User: How does a small helical protein grip a surface where exposed hydrophobic side chains lie among acidic ones? My target is a START-like domain-containing protein from Bacteroidota, and my design is a 72-residue minibinder.

Target: MSKKQLYTLEYPVRCSPTILYDFLATSSGLQEWFADKVDDEDGTFSFSWNGSEDTAEVLDQEEEKFIRFHWSHAPKDEYFEFAIEKSEVTNQTILVIKDFAEKKEIKDQSMLWDHQVKDLFHRLGN

Starting binder: NFEKLENIKNPKMRRLFQQKFNRYYSVYQKKYGSKMSEEEFEEKMEELFERLKPNFEEEFEEQEEEEELEEQ

Folding the sequences together gives this model.
């Protein structure tokens, strides 16, 4: 909690906000790129990697704009978020990821996100 | 890798670290599993495990202390 920092990653993408949002905010979409298995029941998501399950609650969302999650085991002021923005310079759609991690882990965590997002973009035809 | 997890004596800490590490492991195995030998991959994952574990232990202990203070 007090030691983790908010960090932000941005990824330009050639995809409509409607299609992109489906991959960010539904269990079937998230299962394509984010986790090995994803289930959703009334705003509580279950994510599994290698048989390890973790749960997260949806704190807030807006169609085609963003979805914010809270890991059930994390301090209450931490979250991770997927947002869809538009570049003022290029007019491209941008996937914006906000997350919390210790300073010493941010590089490792950013590489992890890079790999997952690359997989997402490949599935989107990019 | 699982044998190293049992060196973590606190069951809650062990479970949470396993969740964190398994995400890295699964993602990297999909990306690199066909691009290097199994031995090379496991060696790199061991390096990652050893890098992540001390930081996680410090975070876990600090979070537990803060939660105890808030309950007072």
């Amino acid at each position: 909690m007090s030691k983790k920092q908010l960090y932000t990653l941005e990824y330009p993408v050639r995809c409509s906000p409607t299609i992109l949002y489906d991959f960010l905010a539904t269990s079937s979409g998230l299962q394509e790129w984010f986790a090995d298995k994803v289930d959703d029941e009334d705003g509580t998501f279950s994510f599994s990697w290698n048989g390890s399950e973790d749960t997260a609650e949806v704190l807030d969302q807006e169609e085609e704009k963003f979805i914010r999650f809270h890991w059930s085991h994390a301090p209450k002021d931490e979250y991770f978020e997927f947002a869809i923005e538009k570049s003022e310079v290029t007019n491209q759609t941008i996937l914006v990821i906000k997350d919390f991690a210790e300073k010493k882990e941010i590089k490792d965590q950013s590489m992890l996100w890079d790999h997952q997002v690359k997989d997402l973009f490949h599935r989107l035809g990019n | 890798n699982f044998e190293k997890l049992e060196n973590i004596k606190n069951p809650k800490m062990r479970r949470l670290f396993q969740q964190k590490f398994n995400r890295y492991y699964s993602v990297y195995q999909k990306k690199y599993g066909s691009k290097m030998s199994e031995e090379e991959f496991e060696e790199k994952m061991e390096e990652l495990f050893e890098r992540l574990k001390p930081n996680f232990e410090e975070e876990f202990e600090e979070q537990e202390e803060e939660e105890e203070l808030e309950e007072q």

Reply: It has to cover the greasy patches while offering partners to the polar groups it takes away from water. Here binder helix 2 lies across target W49, L112 and their neighbours, while helix 3 runs past target E102, K104 and D108. All structures, and all gains, losses or ties in binding, are computed rather than measured.

User: What does the binder mutation pair Q19→K/Q63→Y do to binding?

Reply: Nothing, or close to it, as predicted. K19 keeps glutamine's hydrogen bond to the target's E53 backbone and adds a salt bridge to its D54. However, Y63 leaves target P75, and binder N22 loses its bond to target S52. Gains and losses may cancel, and the starting design remains the current lead.

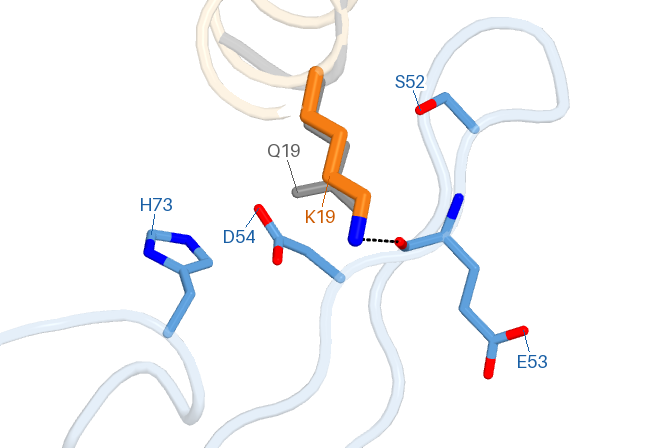
Q19→K near target E53 and D54, with the old side chain gray, the new one orange and target residues blue. In every panel, a dashed line is a polar contact in that particular model; the discussion ignores those that don't recur across predictions.

User: Verdict on Y24→K/E59→D?

Reply: Strongly detrimental, by prediction. Y24, on helix 2, hydrogen-bonds to target E105 and Q109 and rests against D108 and L112. Lysine retains only Q109 and L112, suggesting that a positive charge cannot replace the ring and hydroxyl. Binder D59, like the glutamate before it, stays near the target's acids.

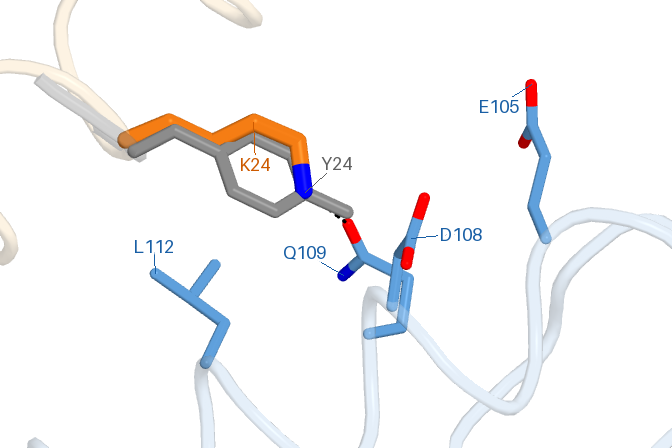
Y24→K beside target E105, D108, Q109 and L112.

User: Suppose I introduce L16→Q/Y24→R/Y28→R. What happens?

Reply: Predicted binding drops sharply. Q16 still meets target H73, but R24 gives up target E105 and D108, and R28 loses tyrosine's contact with target H115. Removing the aromatic rings probably does the damage, though their shares cannot be separated.

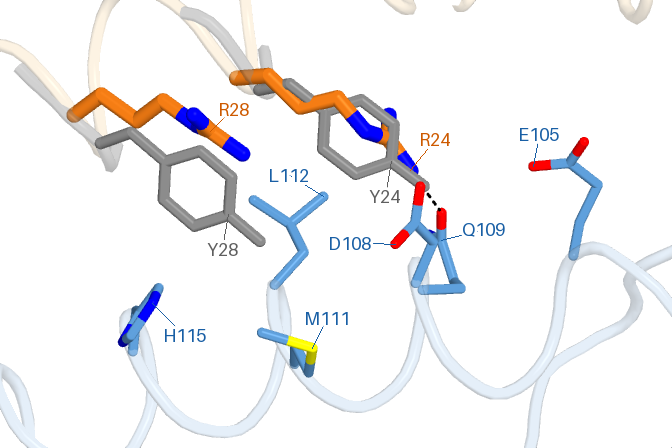
Y24→R/Y28→R with target E105, D108, L112 and H115.

User: Does R23→Y/S26→H undermine what the current lead does well?

Reply: Yes, severely, in the prediction. R23 normally lies against target F34, W49, L112 and W113 and hydrogen-bonds to Q116, while binder S26 bonds to target D36. The new rings may not fit, but this variant cannot be placed reliably on the target, so its contacts are unknown.

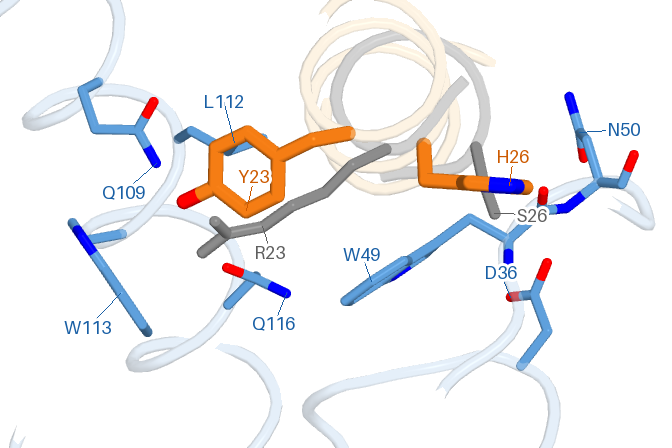
R23→Y/S26→H laid onto the earlier design's pose, near target D36, W49 and Q116.

User: Would Q19→K/E59→S/E62→A bind more weakly or more strongly?

Reply: More strongly, the prediction says, so it becomes the current lead. On helix 3, E59 sits near target E102 and E105, acid against acids; serine removes that charge and hydrogen-bonds to E102. K19 adds packing against target E53, while A62 gives up a salt bridge to target K3. Relief of repulsion is a plausible reason, although no mutation is tested alone.

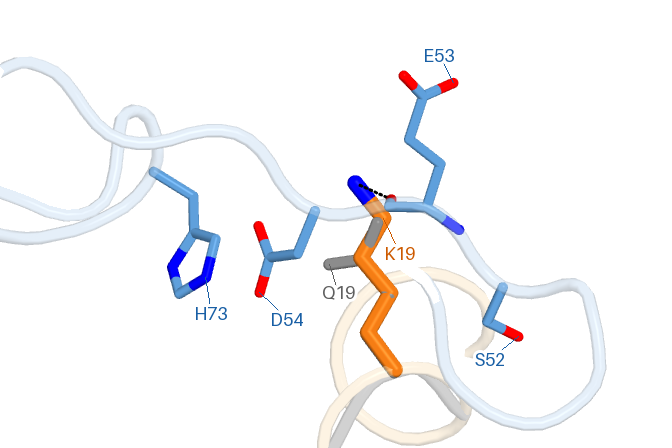
Q19→K beside target S52, E53, D54 and H73.

User: What's the likely effect of adding N55→I/Q63→Y to that lead?

Reply: Likely no real change in modelled binding. Where N55 meets only target K104, isoleucine also reaches E102 and E105. Y63 stays against target P75 but loses glutamine's hydrogen bond to the H73 backbone, perhaps offsetting the extra packing. Neither mutation is kept.

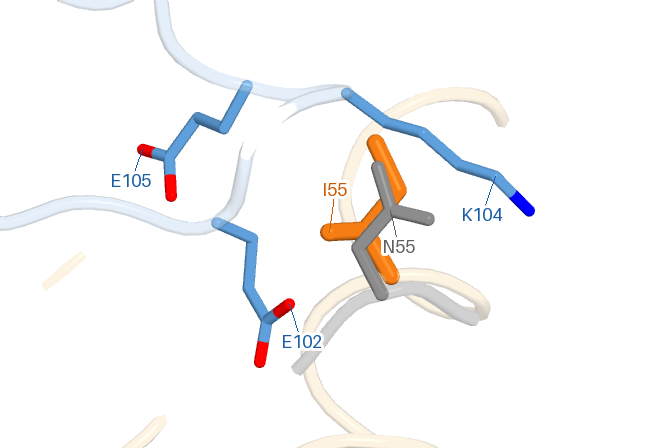
N55→I with target E102, K104 and E105.

User: Give me a verdict on K19→R/R23→M/Q63→K.

Reply: Decline, and a large predicted one. M23 keeps target W49 and L112 but loses F34, W113 and the bond to Q116, so hydrophobicity alone seems insufficient there. K63 loses the bond to target H73, and a salt bridge from R19 to target D54 does not rescue the variant.

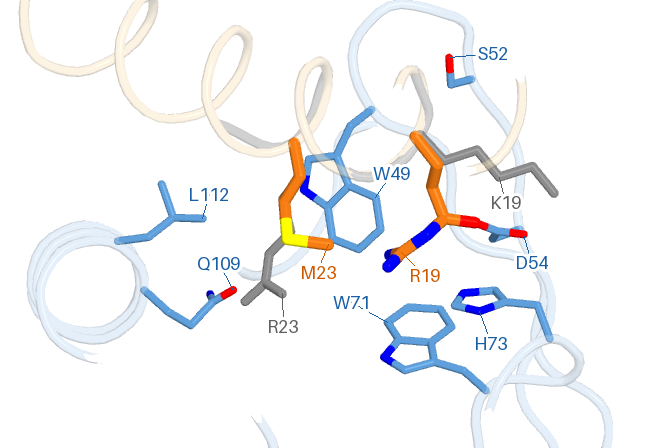
K19→R/R23→M near target W49, D54 and L112.

User: Your verdict on R23→N/S26→G/K31→Q?

Reply: Detrimental, as computed. Of arginine's target partners, the short N23 reaches only W49, and glycine has no hydroxyl to offer target D36. Q31 gains a hydrogen bond to target H115, apparently too little to repay the losses in the middle of helix 2.

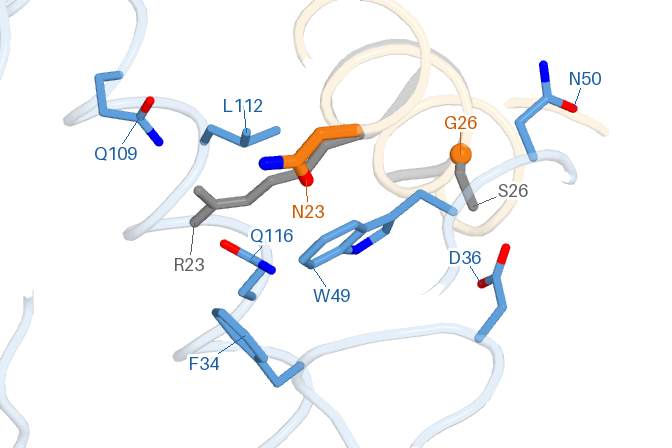
R23→N/S26→G with target F34, D36, W49 and Q116.

User: If I make Y24→F/Q63→T, what happens to binding?

Reply: It is predicted to decrease. F24 keeps a ring against target D108 and L112 but cannot make tyrosine's hydrogen bonds to E105 and Q109. That suggests the hydroxyl matters, although T63 also lets go of target H73 and P75.

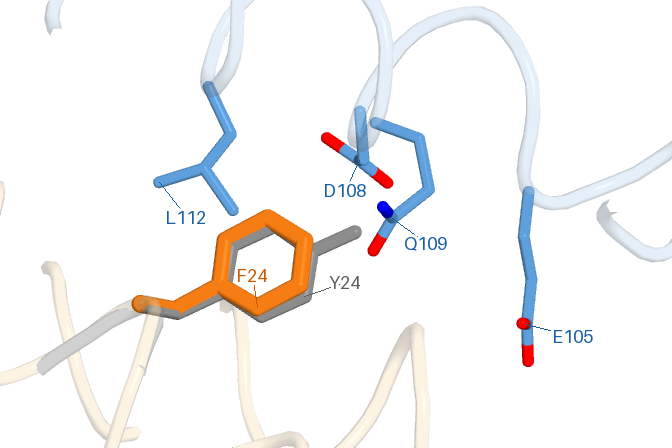
Y24→F beside target E105, D108, Q109 and L112.

User: Does K20→Q/R23→I/E58→A undercut the current lead?

Reply: Yes, the computed loss is large. Q20 forfeits the salt bridge to target E105, and branched I23 touches target W49 and L112 without reaching F34, W113 or Q116. Position 58 only grazes the target either way, so the other mutations are likelier causes.

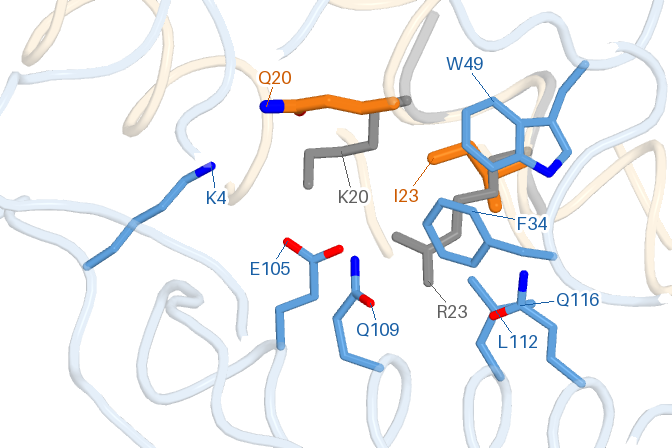
K20→Q/R23→I near target W49, E105, L112 and Q116.

User: Weaker or stronger with Y28→V/E66→D?

Reply: Much weaker, by prediction. Y28 spans target L112 and H115, whereas valine finds no lasting contact. D66 keeps glutamate's charge but loses its salt bridge to target K3. Both replacements appear too short for their partners.

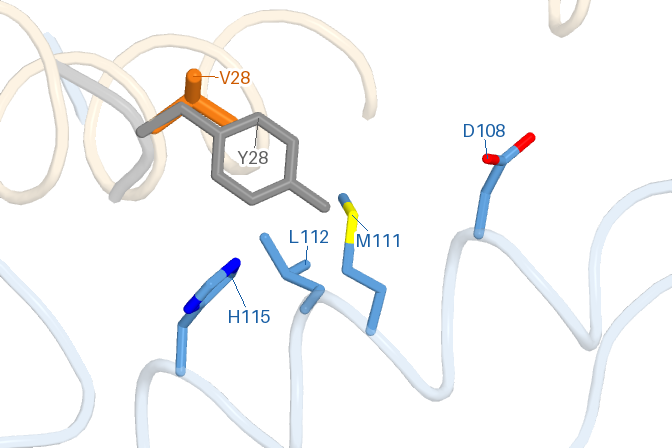
Y28→V with target M111, L112 and H115.

User: What should I expect from V27→W/K31→Y?

Reply: A large loss in predicted binding. W27 keeps valine's contacts with target L112 and Q116 and adds W33, F34 and D119, while Y31 gains a bond to the target's H115 backbone. Binder N22 slips off target W49, but the contacts do not really explain so large a drop.

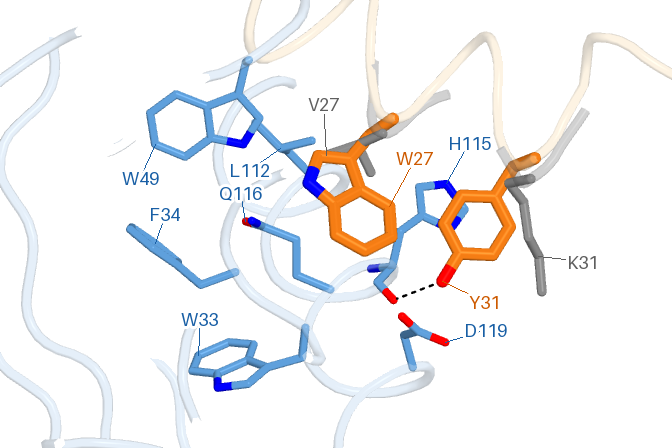
V27→W/K31→Y near target W33, F34, H115 and D119.

User: A verdict on Y24→K/K31→Q/S59→H?

Reply: Decline, steep in the model. Q31 still touches target H115, and H59 preserves the hydrogen bond to target E102. K24 again loses target E105 and D108, making it the main suspect, and binder K20 also stops resting against E105.

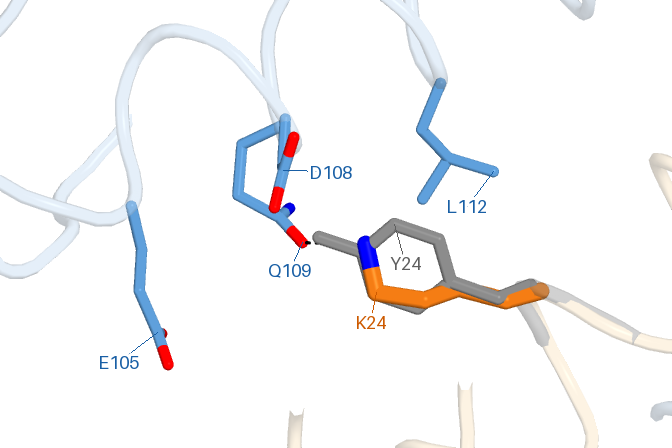
Y24→K among target E105, D108, Q109 and L112.

User: How do you judge L16→H/S26→H/Q63→M?

Reply: Highly detrimental, as modelled. H16 retains target H73 and H26 retains target D36 and W49, while M63 loses the backbone bond to H73. Elsewhere, binder N22 comes away from target W49 and N50, and binder Y28 from target L112. A bulkier residue 26 might disturb how helix 2 sits, but the cause is uncertain.

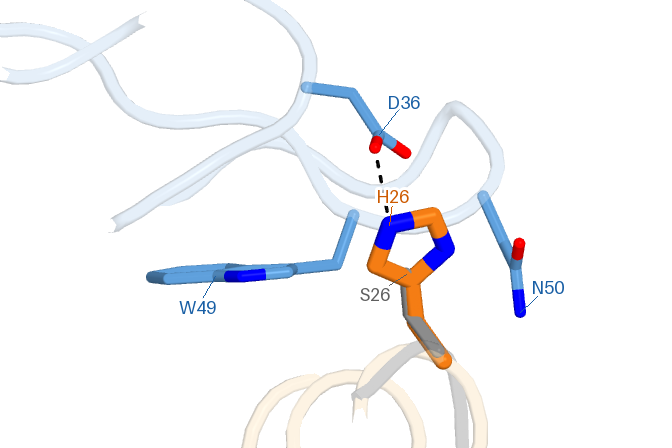
S26→H beside target D36, W49 and N50.

User: Say I introduce R23→Y/Y24→H. Where does binding go?

Reply: Far down, according to the prediction. Y23 hydrogen-bonds to target Q109 and Q116 but misses arginine's contacts with F34 and W113. H24 keeps only target L112. Polar rings at both positions apparently cannot reproduce the original fit.

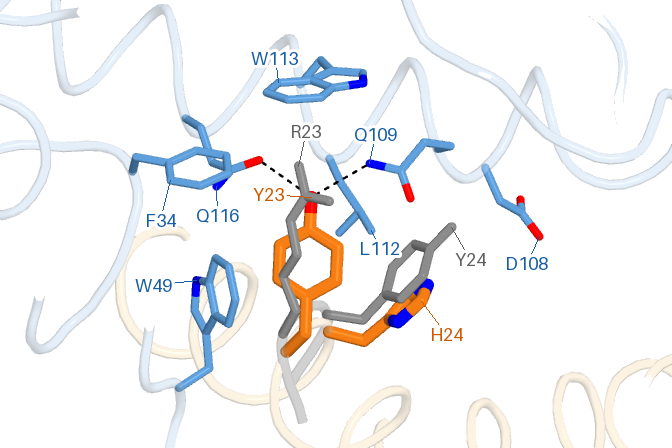
R23→Y/Y24→H with target W49, Q109, L112 and Q116.

User: Does R51→E/N55→Q work against the current lead?

Reply: Yes, it lowers expected binding. R51, on helix 3, forms a salt bridge with target D108, and glutamate puts a like charge there instead. Q55 touches target K104 just as asparagine does, so the charge reversal is the likelier cause.

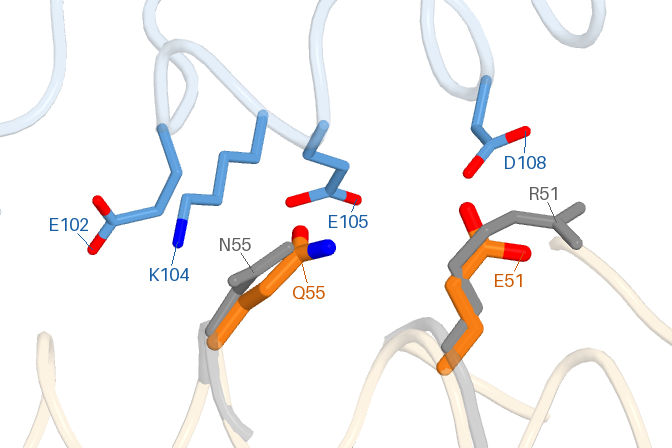
R51→E/N55→Q near target K104 and D108.

User: Would K19→E/Y24→F/S59→P come out weaker or stronger?

Reply: Weaker, the model suggests. E19 brings negative charge beside target D54 and loses the E53 backbone bond. F24 again lacks tyrosine's hydrogen bonds, and P59 abandons target E102. Each mutation removes a polar interaction, so any could contribute.

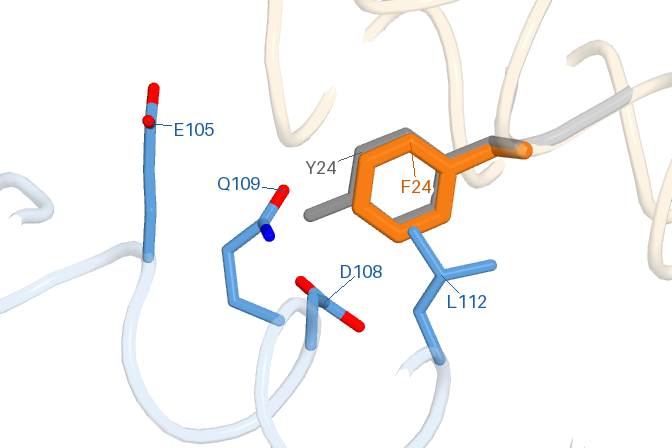
Y24→F with target E105, D108, Q109 and L112.

User: What's the likely effect of K31→A/N55→I?

Reply: A predicted gain, making this the current lead. A31 still touches target H115 but removes a positive charge near target K118, and I55 extends its packing from target K104 to E102. Since N55→I gives a tie when paired with Q63→Y, either alanine supplies the benefit here or Y63 masks isoleucine's there, or both.

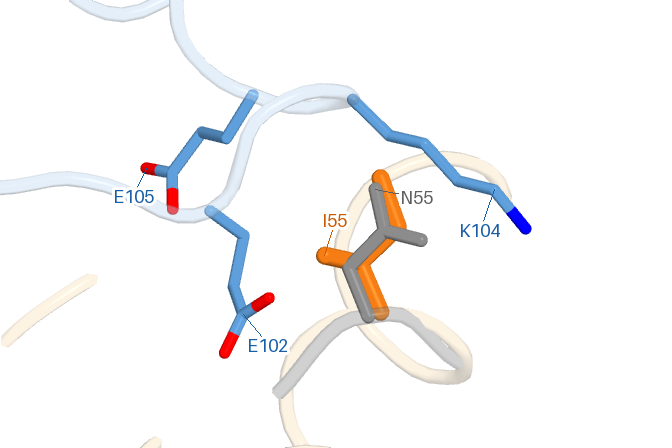
N55→I beside target E102, K104 and E105.

User: What follows from Y24→P/Y25→V/Q63→L on that lead?

Reply: Decline, by computation. P24 keeps only target L112, losing tyrosine's hydrogen bonds, and proline can also distort a helix. Position 25 merely brushes target N50 before and after, while L63 loses the backbone bond to target H73. Positions 24 and 63 therefore look more responsible.

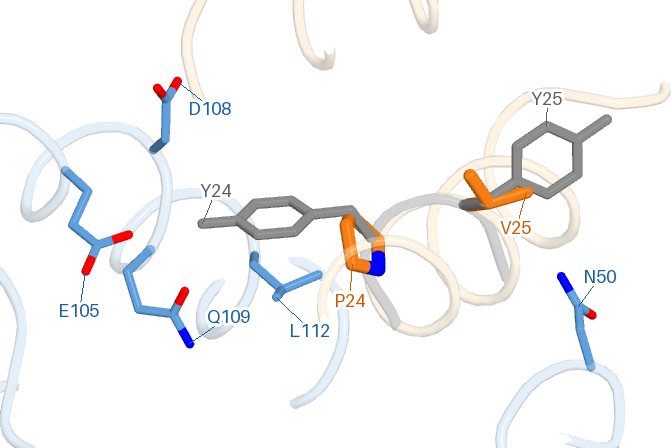
Y24→P/Y25→V near target N50, E105 and L112.

User: Which design comes out best overall?

Reply: The one carrying Q19→K/K31→A/N55→I/E59→S/E62→A, which is predicted to bind better than the start and has a confidently modelled interface.

Final binder: NFEKLENIKNPKMRRLFQKKFNRYYSVYQKAYGSKMSEEEFEEKMEELFERLKPIFEESFEAQEEEEELEEQ

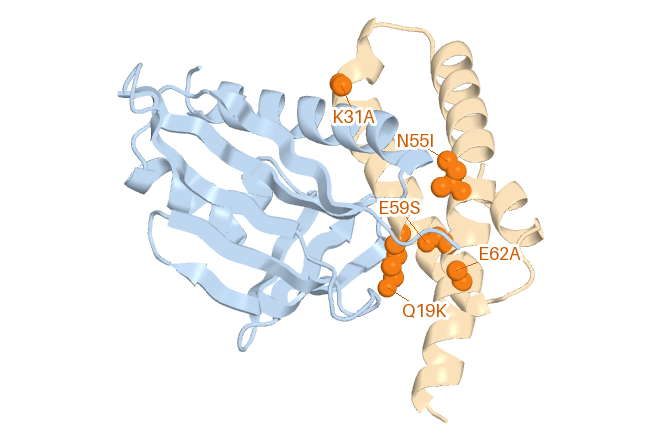
The whole final complex, with the target pale blue, the binder pale orange and side chains that differ from the start as orange spheres.

User: So what does this target want from a binder?

Reply: The predictions favor a helix 2 whose central side chains both pack and hydrogen-bond. Binder R23 lies against target F34, W49, L112 and W113 while bonding to Q116, and binder Y24 covers target D108 and L112 while bonding to E105 and the Q109 backbone. Every variant replacing either fares worse, though always alongside other mutations. Around them, the favored binder keeps small S26 for target D36, compact V27 for target L112 and Q116, and aromatic Y28 for target L112 and H115.

At the edges, the predictions favor compatible charges: binder K19, K20 and R51 facing target D54, E105 and D108 respectively, neutral S59 beside target E102, and uncharged A31 near target K118. Binder I55 adds packing, and Q63 offers an amide to the target's H73 backbone. They argue against placing like charges together, shortening the central side chains, and adding bulk at binder positions 26 and 27, even when a larger residue touches more of the target.